Engineer: The target is the sulfur carrier subunit of molybdopterin synthase from Flavobacteriaceae, and the binder is an antibody Fv.

Target sequence: MEGLTVKAFGMIAEKLPEQEFKFPKKENTEELLASLYNEYPNLKDLDFSLAVNQQLIQQNTPLEGDEEIALLPPFSGG

Starting design: VH: EVQLVQSGAEVKKPGASVKVSCKASGYTFTDYYMHWVRQAPGQGLEWIGGILTQYGITKYRQKFQGRVTMTADTSTSTVYMELSSLRSEDTAVYYCARQEFDEEYFRPNGGLDVWGQGTLVTVSS VL: DVQVTQSPSSLSASVGDRVTITCRSSQSLVDDDGNTYLSWYLHKPGKAPQLLIYEVSNRASGVPDRFSGSGSGTDFTLTISSLQPEDFATYYCMQDDSAPYTFGQGTKVEIK

Structure prediction before any mutation:
């Protein structure tokens, strides 16, 4: 049974112990975010987007349990 | 031979919408941002917004927020810009332009190095 | 939003002249890593803009040595050391330090 793979980028990654890590299966992206905020409280102060298998998420989305999750900084300049 | 080829000129009435395409070739589409820049008659260049094609992350200039939508289709290497509620002051040549995306630092790298040929959009009653 | 202002709005010059165009931003364009995000473009009627200089002083691929950029923080300069017939155009600076990206109003370089 595989868990989720979480990757963080840019300044998001700087606030976490690791840039890429395994995370327990969640039923949907709302539960995933709640669990991520619980494990990594520093994320609550950051503005980021969530992508599931390289698809940007606009609403609560079911998860199968083996997806690649990206924590993406907002669009900005250099 | 890197190219950005845009759709043809459009004539629209006030209140209508326009959708301009920008097809990329000769490079890895998802390694780049795509920006849209316009020039109205007698005016300078104006940045409208941009999209990070790999993820579909967008940013728009405030004055266009709510009227512009940018999308990317990675299967066809094409970016679209749709502008709604057109006004006469939206008459302009619209350009797409790419900018390298540095995935390691999650930021742009370099300038707007390749531009499309431009699409004239005319809004008249 | 970051404003960038060019000077002069237009100028007349002869082939062989040294031409200098300035660009001033309303705030520093230096990021946390020390990089500075100011670029220069050339634009001729009926053609797409062309990148000349990125990150203050780096010439884009294929841009002749007569084009150079300099400056720091808020004050930037494009220099054409010896103007050629193909250089008569409108020049724009642009900041891409922060979105929204902003262009200067343009400098039209005309034949004298």
């Amino acid at each position: 049974m595989e868990g989720l793979t979480v990757k963080a980028f840019g300044m998001i990654a700087e606030k976490l112990p690791e840039q890429e890590f395994k995370f327990p299966k969640k039923e949907n992206t709302e539960e995933l975010l709640a669990s991520l905020y619980n494990e990594y409280p520093n994320l609550k102060d950051l503005d980021f987007s969530l992508a599931v298998n390289q698809q940007l998420i606009q609403q609560n989305t079911p998860l199968e349990g083996d997806e690649e999750i990206a924590l993406l900084p907002p669009f900005s300049g250099g | 031979e890197v190219q950005l080829v845009q759709s043809g000129a459009e004539v629209k009435k006030p209140g209508a919408s326009v959708k301009v395409s920008c097809k990329a070739s000769g490079y890895t589409f998802t390694d780049y941002y795509m920006h849209w820049v316009r020039q109205a008659p007698g005016q300078g260049l104006e940045w409208i917004g941009g999209i990070l094609t790999q993820y579909g992350i967008t940013k728009y200039r405030q004055k266009f927020q709510g009227r512009v939508t940018m999308t990317a289709d990675t299967s066809t290497s094409t970016v679209y810009m749709e502008l709604s509620s057109l006004r006469s002051e939206d008459t302009a040549v619209y350009y797409c332009a790419r900018q390298e995306f540095d995935e390691e630092y999650f930021r742009p790298n370099g300038g707007l190095d390749v531009w499309g040929q431009g699409t004239l959009v005319t809004v008249s009653s | 939003d970051v404003q960038v202002t060019q000077s002069p709005s237009s100028l007349s010059a002869s082939v062989g002249d040294r031409v200098t165009i300035t660009c001033r931003s309303s705030q520093s364009l230096v990021d946390d890593d020390g990089n500075t995000y100011l670029s220069w473009y050339l634009h001729k009627p009926g053609k797409a803009p062309q990148l000349l200089i990125y990150e203050v002083s780096n010439r884009a691929s294929g841009v002749p040595d007569r084009f150079s950029g300099s400056g720091s923080g808020t004050d930037f300069t494009l220099t054409i050391s010896s103007l050629q017939p193909e250089d008569f155009a409108t020049y724009y600076c642009m900041q891409d330090d922060s979105a929204p990206y902003t262009f200067g109003q343009g400098t039209k370089v005309e034949i004298k």

Where do they meet?

Analyst: The site spans strand residues Ala51 and Leu72, loop residues Phe9, Gln54 and Leu56, and the target's tail from Pro73 to Gly78. Numbering is sequential along each chain, including VH and VL. All structures and effects of replacements here are computed, not measured.

Engineer: What happens with VH phenylalanine 106 to leucine, in CDR-H3?

Analyst: It is a large predicted loss. The ring rests against target Phe9, Leu72 and Pro73, whereas the leucine candidate cannot be placed reliably. Leucine may be a poor substitute for that flat surface, and the starting design remains the baseline.

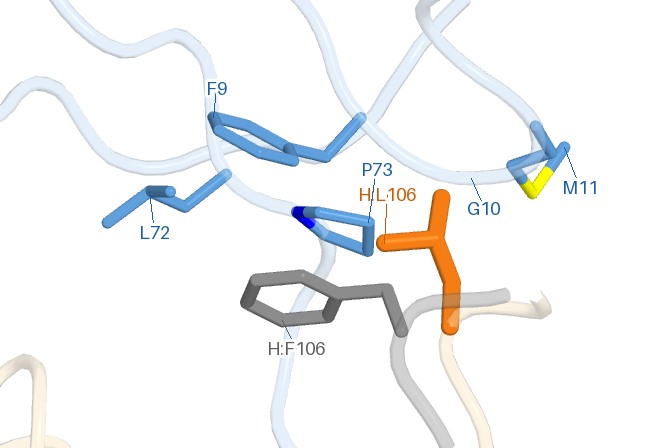
VH phenylalanine 106 to leucine, overlaid on the earlier pose, with the old side chain gray, the new one orange and target Phe9, Leu72 and Pro73 blue. Only one of the repeated predictions is pictured each time, with dashes for its possible hydrogen bonds; only those that persist from model to model count as bonds in the text.

Engineer: And VH phenylalanine 106 to glycine, with VL aspartate 97 to tyrosine in CDR-L3?

Analyst: The pair is strongly disfavored by the calculation. It removes the ring and puts bulk where the aspartate grazes target Gly77 and Gly78. No dependable pose emerges, and the two effects cannot be separated.

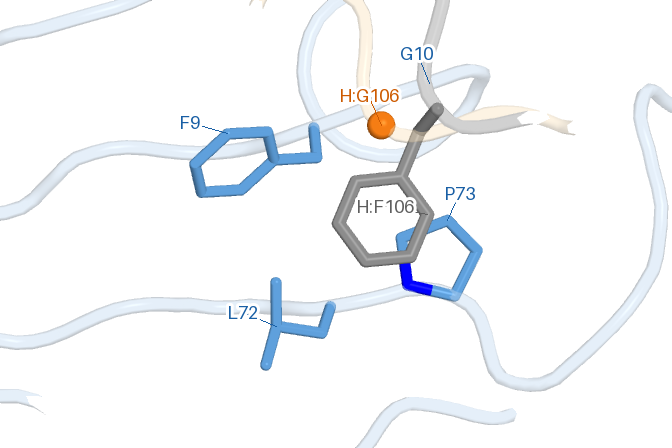
VH phenylalanine 106 to glycine, with target Phe9, Leu72 and Pro73.

Engineer: What about VH tyrosine 55 to lysine, in CDR-H2?

Analyst: Predicted binding is much weaker. Tyrosine covers target Ala51, Gln54 and Leu72, a largely nonpolar patch that probably suits a flexible, charged side chain poorly. The candidate's pose is too uncertain to show new contacts.

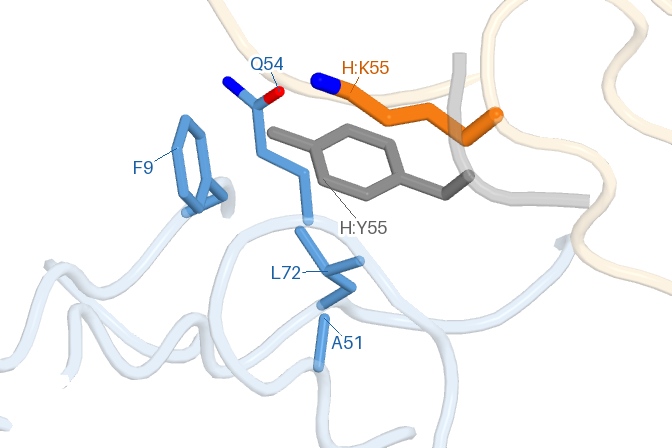
VH tyrosine 55 to lysine, with target Ala51, Gln54 and Leu72.

Engineer: How does VH proline 108 to glycine fare, in CDR-H3?

Analyst: It gives a predicted gain and becomes the baseline. Proline lies against target Gly77 and Gly78, while glycine makes a backbone hydrogen bond to target Ser76, which VH Tyr33 now touches too. A freer backbone may let the loop settle against the tail.

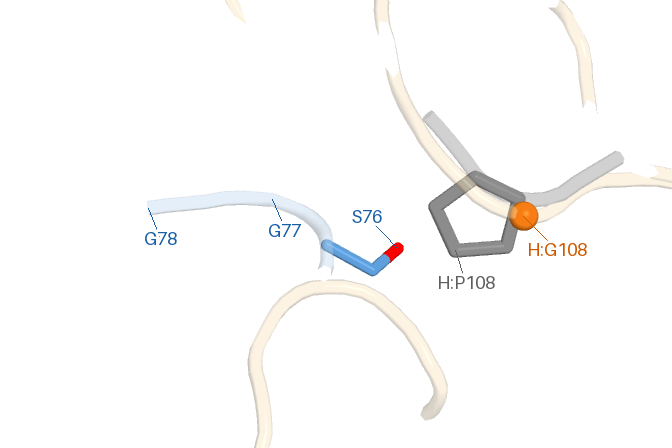
VH proline 108 to glycine, with target Ser76, Gly77 and Gly78.

Engineer: And VH isoleucine 57 to glutamine, in CDR-H2?

Analyst: This candidate outperforms the baseline in silico and replaces it. Isoleucine contacts target Leu56, Leu72 and Phe75. Glutamine keeps Phe75 and hydrogen-bonds to the backbone of target Pro73, plausibly satisfying a polar group that a hydrocarbon cannot. VH Tyr55 also gains contact with target Phe9 and Ala70.

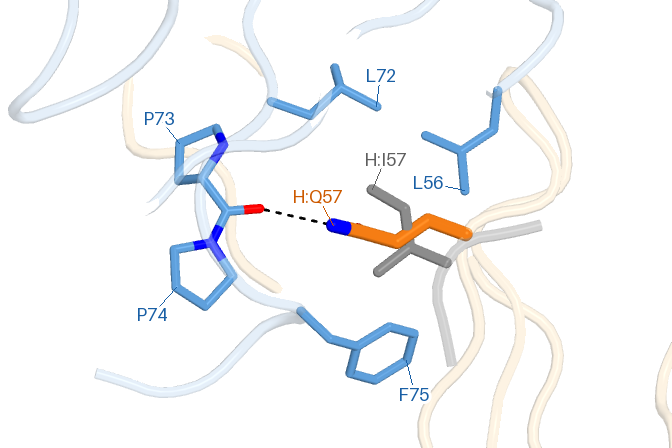
VH isoleucine 57 to glutamine, with target Leu56, Leu72, Pro73 and Phe75.

Engineer: What of VH tyrosine 33 to glycine, in CDR-H1, with VH tyrosine 55 to tryptophan?

Analyst: Together they are predicted to be very harmful. VH position 33 and VL Ala99 both lose target Phe75, although VH Leu52 gains it. Tryptophan keeps target Phe9, Gln54 and Leu72 but misses Ala51 and Ala70, and the salt bridge from VH Glu103 to target Lys7 disappears. Either replacement could be responsible.

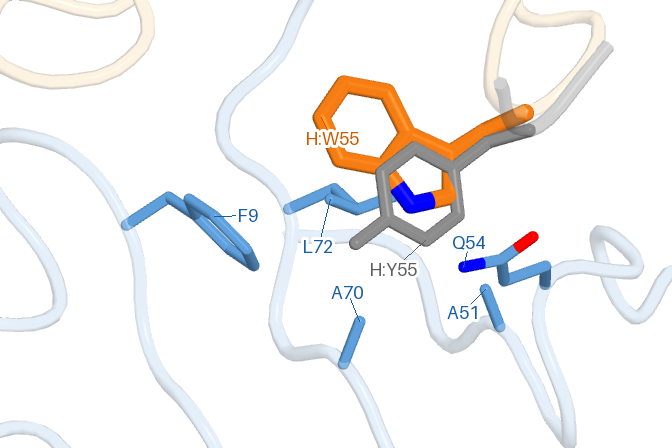
VH tyrosine 55 to tryptophan, with target Phe9, Ala51, Gln54, Ala70 and Leu72.

Engineer: How about VH tyrosine 105 to aspartate, in CDR-H3?

Analyst: Predicted binding is about the same, so the baseline stays. Tyrosine has no stable target contact and aspartate only brushes target Gly10, so there seems little to gain or lose.

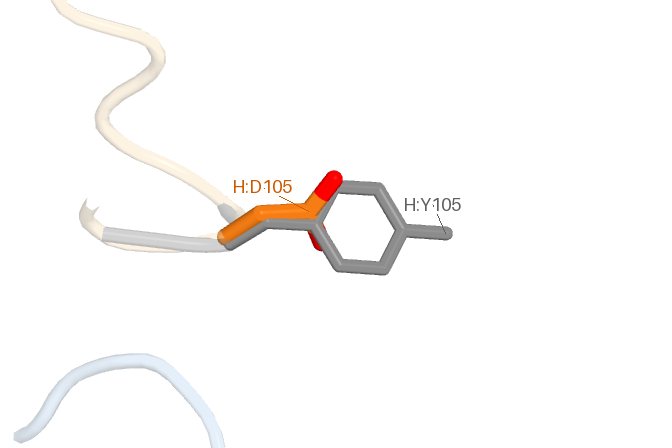
VH tyrosine 105 to aspartate, with no target residue near enough to draw.

Engineer: And VH phenylalanine 106 to histidine?

Analyst: That underperforms in silico. Histidine retains target Leu72 and Pro73, but both it and VH Tyr55 lose target Phe9, and the salt bridge to target Lys7 goes. The smaller, more polar ring may fit this hydrophobic patch less well.

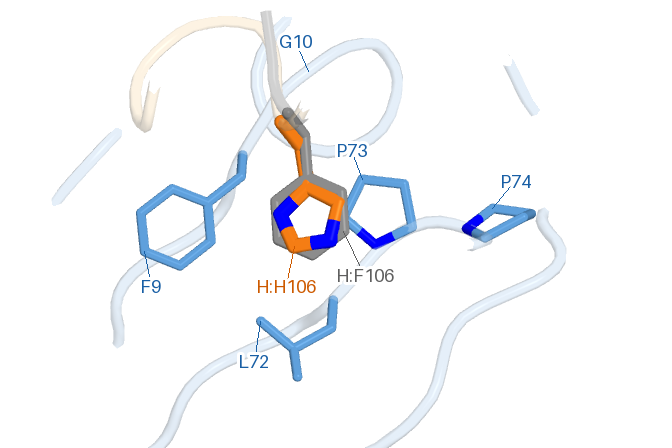
VH phenylalanine 106 to histidine, with target Phe9, Leu72 and Pro73.

Engineer: What comes of VH tyrosine 33 to methionine, with VH glutamine 54 to asparagine in CDR-H2?

Analyst: A large predicted loss. Methionine still meets target Phe75, and asparagine, like glutamine, skims target Gln54. However, VL Ala99 loses Phe75 and the Lys7 salt bridge breaks. Both candidates lacking VH Tyr33 share these losses, suggesting that its ring organizes the interface, though neither isolates it.

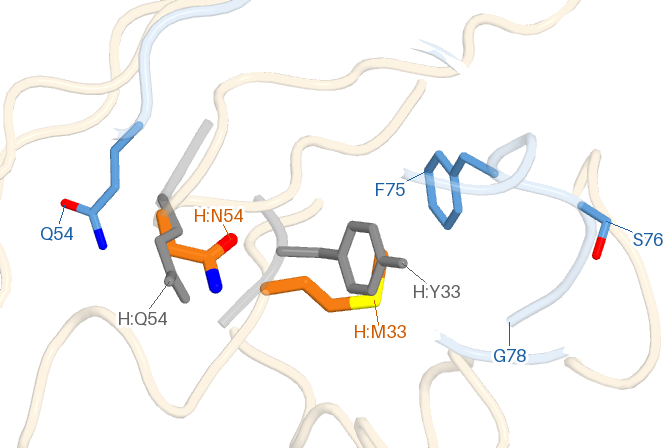
VH tyrosine 33 to methionine and glutamine 54 to asparagine, with target Gln54, Phe75 and Ser76.

Engineer: What about VH tyrosine 105 to glutamate with VH phenylalanine 106 to glycine?

Analyst: The pair is favored by the calculation and becomes the baseline. Glutamate only grazes target Gly10, and glycine trades the ring's packing for light contact with target Phe9, Gly10, Pro73 and Pro74. The gains lie elsewhere: VH Phe101 meets target Phe9, VH Glu103 makes a backbone hydrogen bond to target Gln19, and VH Tyr33 bonds to the backbone of target Ser76.

Glycine may permit a loop arrangement that leucine and histidine do not. Its earlier appearance involves a different partner replacement and baseline, so context probably matters, and the credit belongs to the pair.

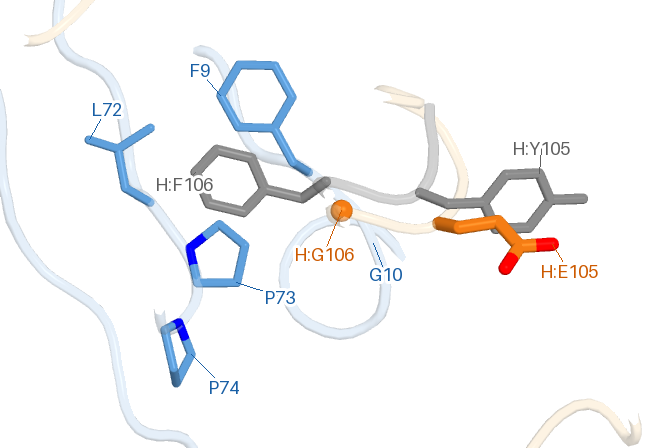
VH tyrosine 105 to glutamate and phenylalanine 106 to glycine, with target Phe9, Gly10 and Pro73.

Engineer: And VH leucine 52 to tyrosine, in CDR-H2?

Analyst: It is level in silico and is not kept. Leucine hardly reaches target Phe75, and tyrosine merely skirts Phe9, Leu72 and Phe75. A backbone hydrogen bond between VH Glu104 and target Gly10 is lost without evident cost.

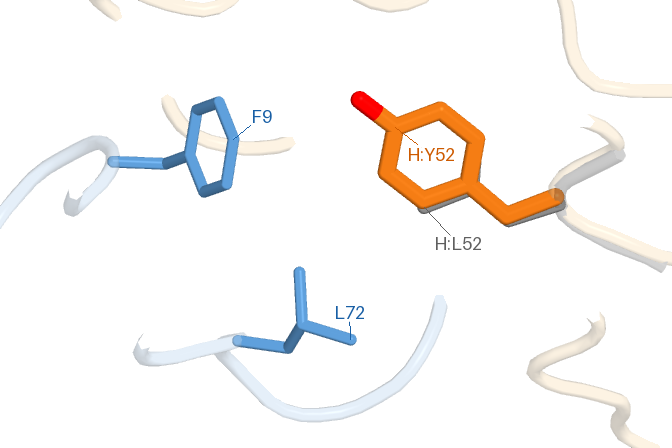
VH leucine 52 to tyrosine, with target Phe9 and Leu72.

Engineer: How does VL serine 98 to histidine fare, in CDR-L3?

Analyst: It is predicted to be harmless but no better, so serine stays. Both residues lie against target Gly77. Histidine adds a hydrogen bond to that backbone, and VL Asp32 reaches target Met11. The contacts do not explain why no gain follows.

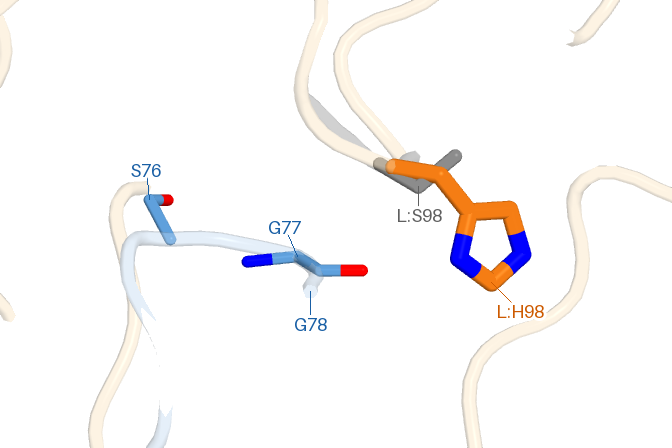
VL serine 98 to histidine, with target Ser76, Gly77 and Gly78.

Engineer: What about VH glycine 50 to methionine, in CDR-H2?

Analyst: Predicted binding is far weaker. Methionine presses on target Phe75, which glycine scarcely reaches, but VH His35 loses that ring and VH Tyr33 loses its packing and hydrogen bond with target Ser76. The added bulk probably crowds the tail out of position.

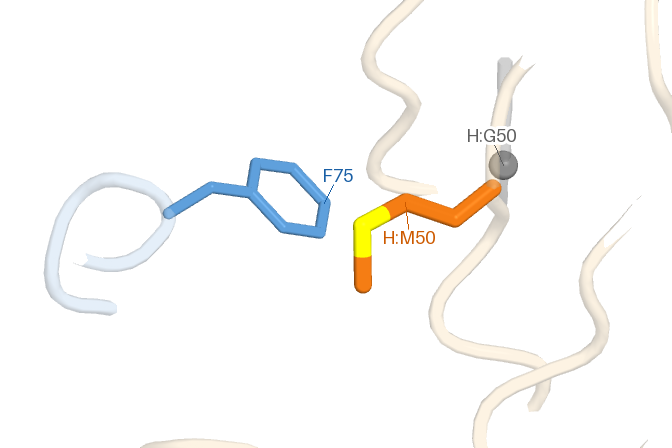
VH glycine 50 to methionine, with target Phe75.

Engineer: And VH glutamine 54 to leucine?

Analyst: The calculation has no real preference, and the baseline stands. Either side chain rests against target Gln54, suggesting that the binder's amide is dispensable here.

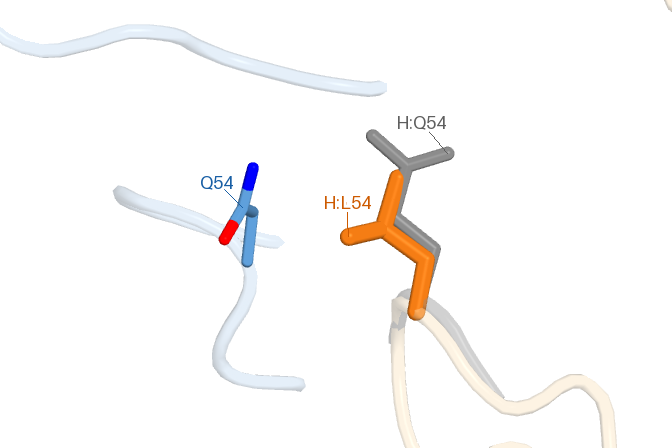
VH glutamine 54 to leucine, with target Gln54.

Engineer: What happens with VH glutamate 104 to tyrosine, in CDR-H3?

Analyst: There is no appreciable predicted gain or loss, so glutamate remains. Both bond to target Gly10 backbone to backbone, which probably makes the side chain's identity secondary.

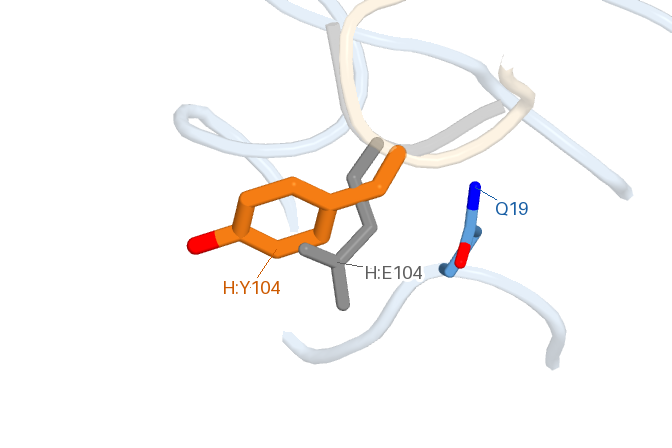
VH glutamate 104 to tyrosine, with target Gln19.

Engineer: And VH glutamate 105 to tyrosine with VH glycine 108 to isoleucine?

Analyst: This candidate underperforms badly in silico. Position 105 still grazes target Gly10. Isoleucine exchanges the bond to target Ser76 for packing and a backbone bond with Gly77, while VL Tyr37 and Tyr101 gain target Gly78 and Gly77, respectively. Yet VH Tyr33 and Phe101 lose their packing against target Ser76 and Phe9, and VH Glu103 loses its bond to target Gln19. A branched residue may distort the loop, though its effect is not isolated.

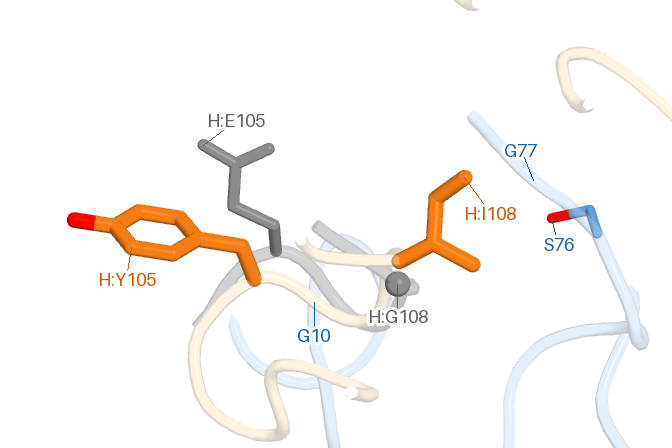
VH glutamate 105 to tyrosine and glycine 108 to isoleucine, with target Gly10, Ser76 and Gly77.

Engineer: How about VL aspartate 31 to glutamate, in CDR-L1?

Analyst: It is predicted to be neutral and is not carried forward. The charge is unchanged, and neither residue holds a lasting contact with the target.

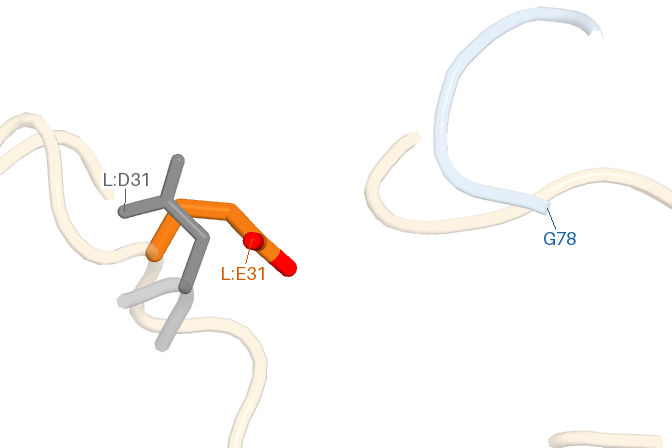
VL aspartate 31 to glutamate, with target Gly78.

Engineer: What of VH tyrosine 55 to tryptophan with VH lysine 59 to alanine, both in CDR-H2?

Analyst: The pair is disfavored by the calculation. Tryptophan keeps the tyrosine's partners and adds target Glu68, alanine touches target Phe75 as lysine does, and VH Gln57 gains target Leu72. These contacts do not account for the loss, and neither replacement can be blamed alone.

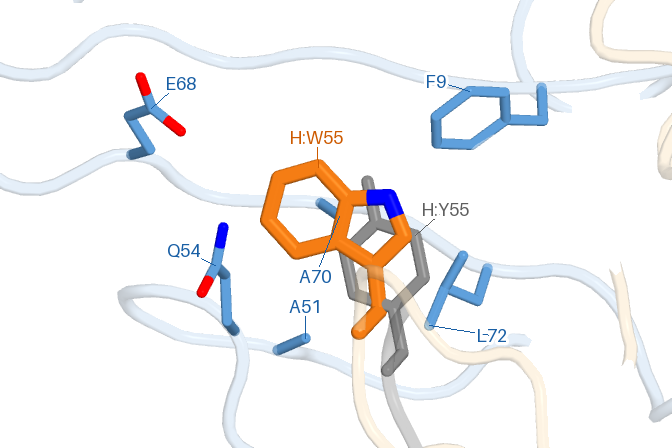
VH tyrosine 55 to tryptophan, with target Phe9, Ala51, Gln54, Glu68, Ala70 and Leu72.

Engineer: Which candidate ranks highest overall?

Analyst: The one combining VH isoleucine 57 to glutamine, tyrosine 105 to glutamate, phenylalanine 106 to glycine and proline 108 to glycine, with VL unchanged. Its predicted binding is far stronger than the starting design's, and its interface is modelled with confidence.

Its sequence: VH: EVQLVQSGAEVKKPGASVKVSCKASGYTFTDYYMHWVRQAPGQGLEWIGGILTQYGQTKYRQKFQGRVTMTADTSTSTVYMELSSLRSEDTAVYYCARQEFDEEEGRGNGGLDVWGQGTLVTVSS VL: DVQVTQSPSSLSASVGDRVTITCRSSQSLVDDDGNTYLSWYLHKPGKAPQLLIYEVSNRASGVPDRFSGSGSGTDFTLTISSLQPEDFATYYCMQDDSAPYTFGQGTKVEIK

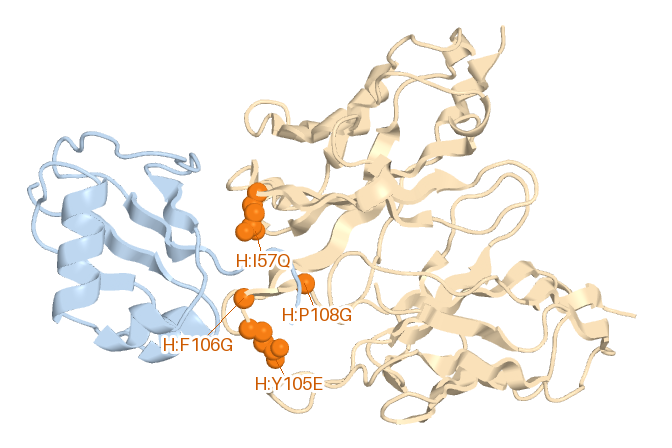
The whole final complex, with the target pale blue, the binder pale orange and side chains that differ from the start as orange spheres.

Engineer: So what does this target want from a binder?

Analyst: The predictions favor a snug seat for target Phe75, formed by VH Tyr33, His35, Gln57 and Lys59 and VL Ala99, with glycine leaving room at VH 50. They also favor polar partners along the tail: glutamine at VH 57 for the backbone of target Pro73, and VH Tyr33, VH Gly108, VL Ala99 and VL Tyr101 for target Ser76.

On the neighboring nonpolar patch, they favor tyrosine at VH 55, with the aromatic VH Phe101 also covering target Phe9. In CDR-H3, the preferred combination is glycine at 108 and glutamate 105 paired with glycine 106, while the acidic VH Glu103 meets target Lys7. VH 52, 54 and 104 and VL 31 and 98 tolerate the single replacements tried.

The predictions argue against lysine at VH 55, bulk at VH 50, proline at VH 108, and leucine or histidine in place of VH Phe106. On the less direct evidence of paired replacements, they also discourage removing VH Tyr33, placing tryptophan at VH 55 or placing isoleucine at VH 108.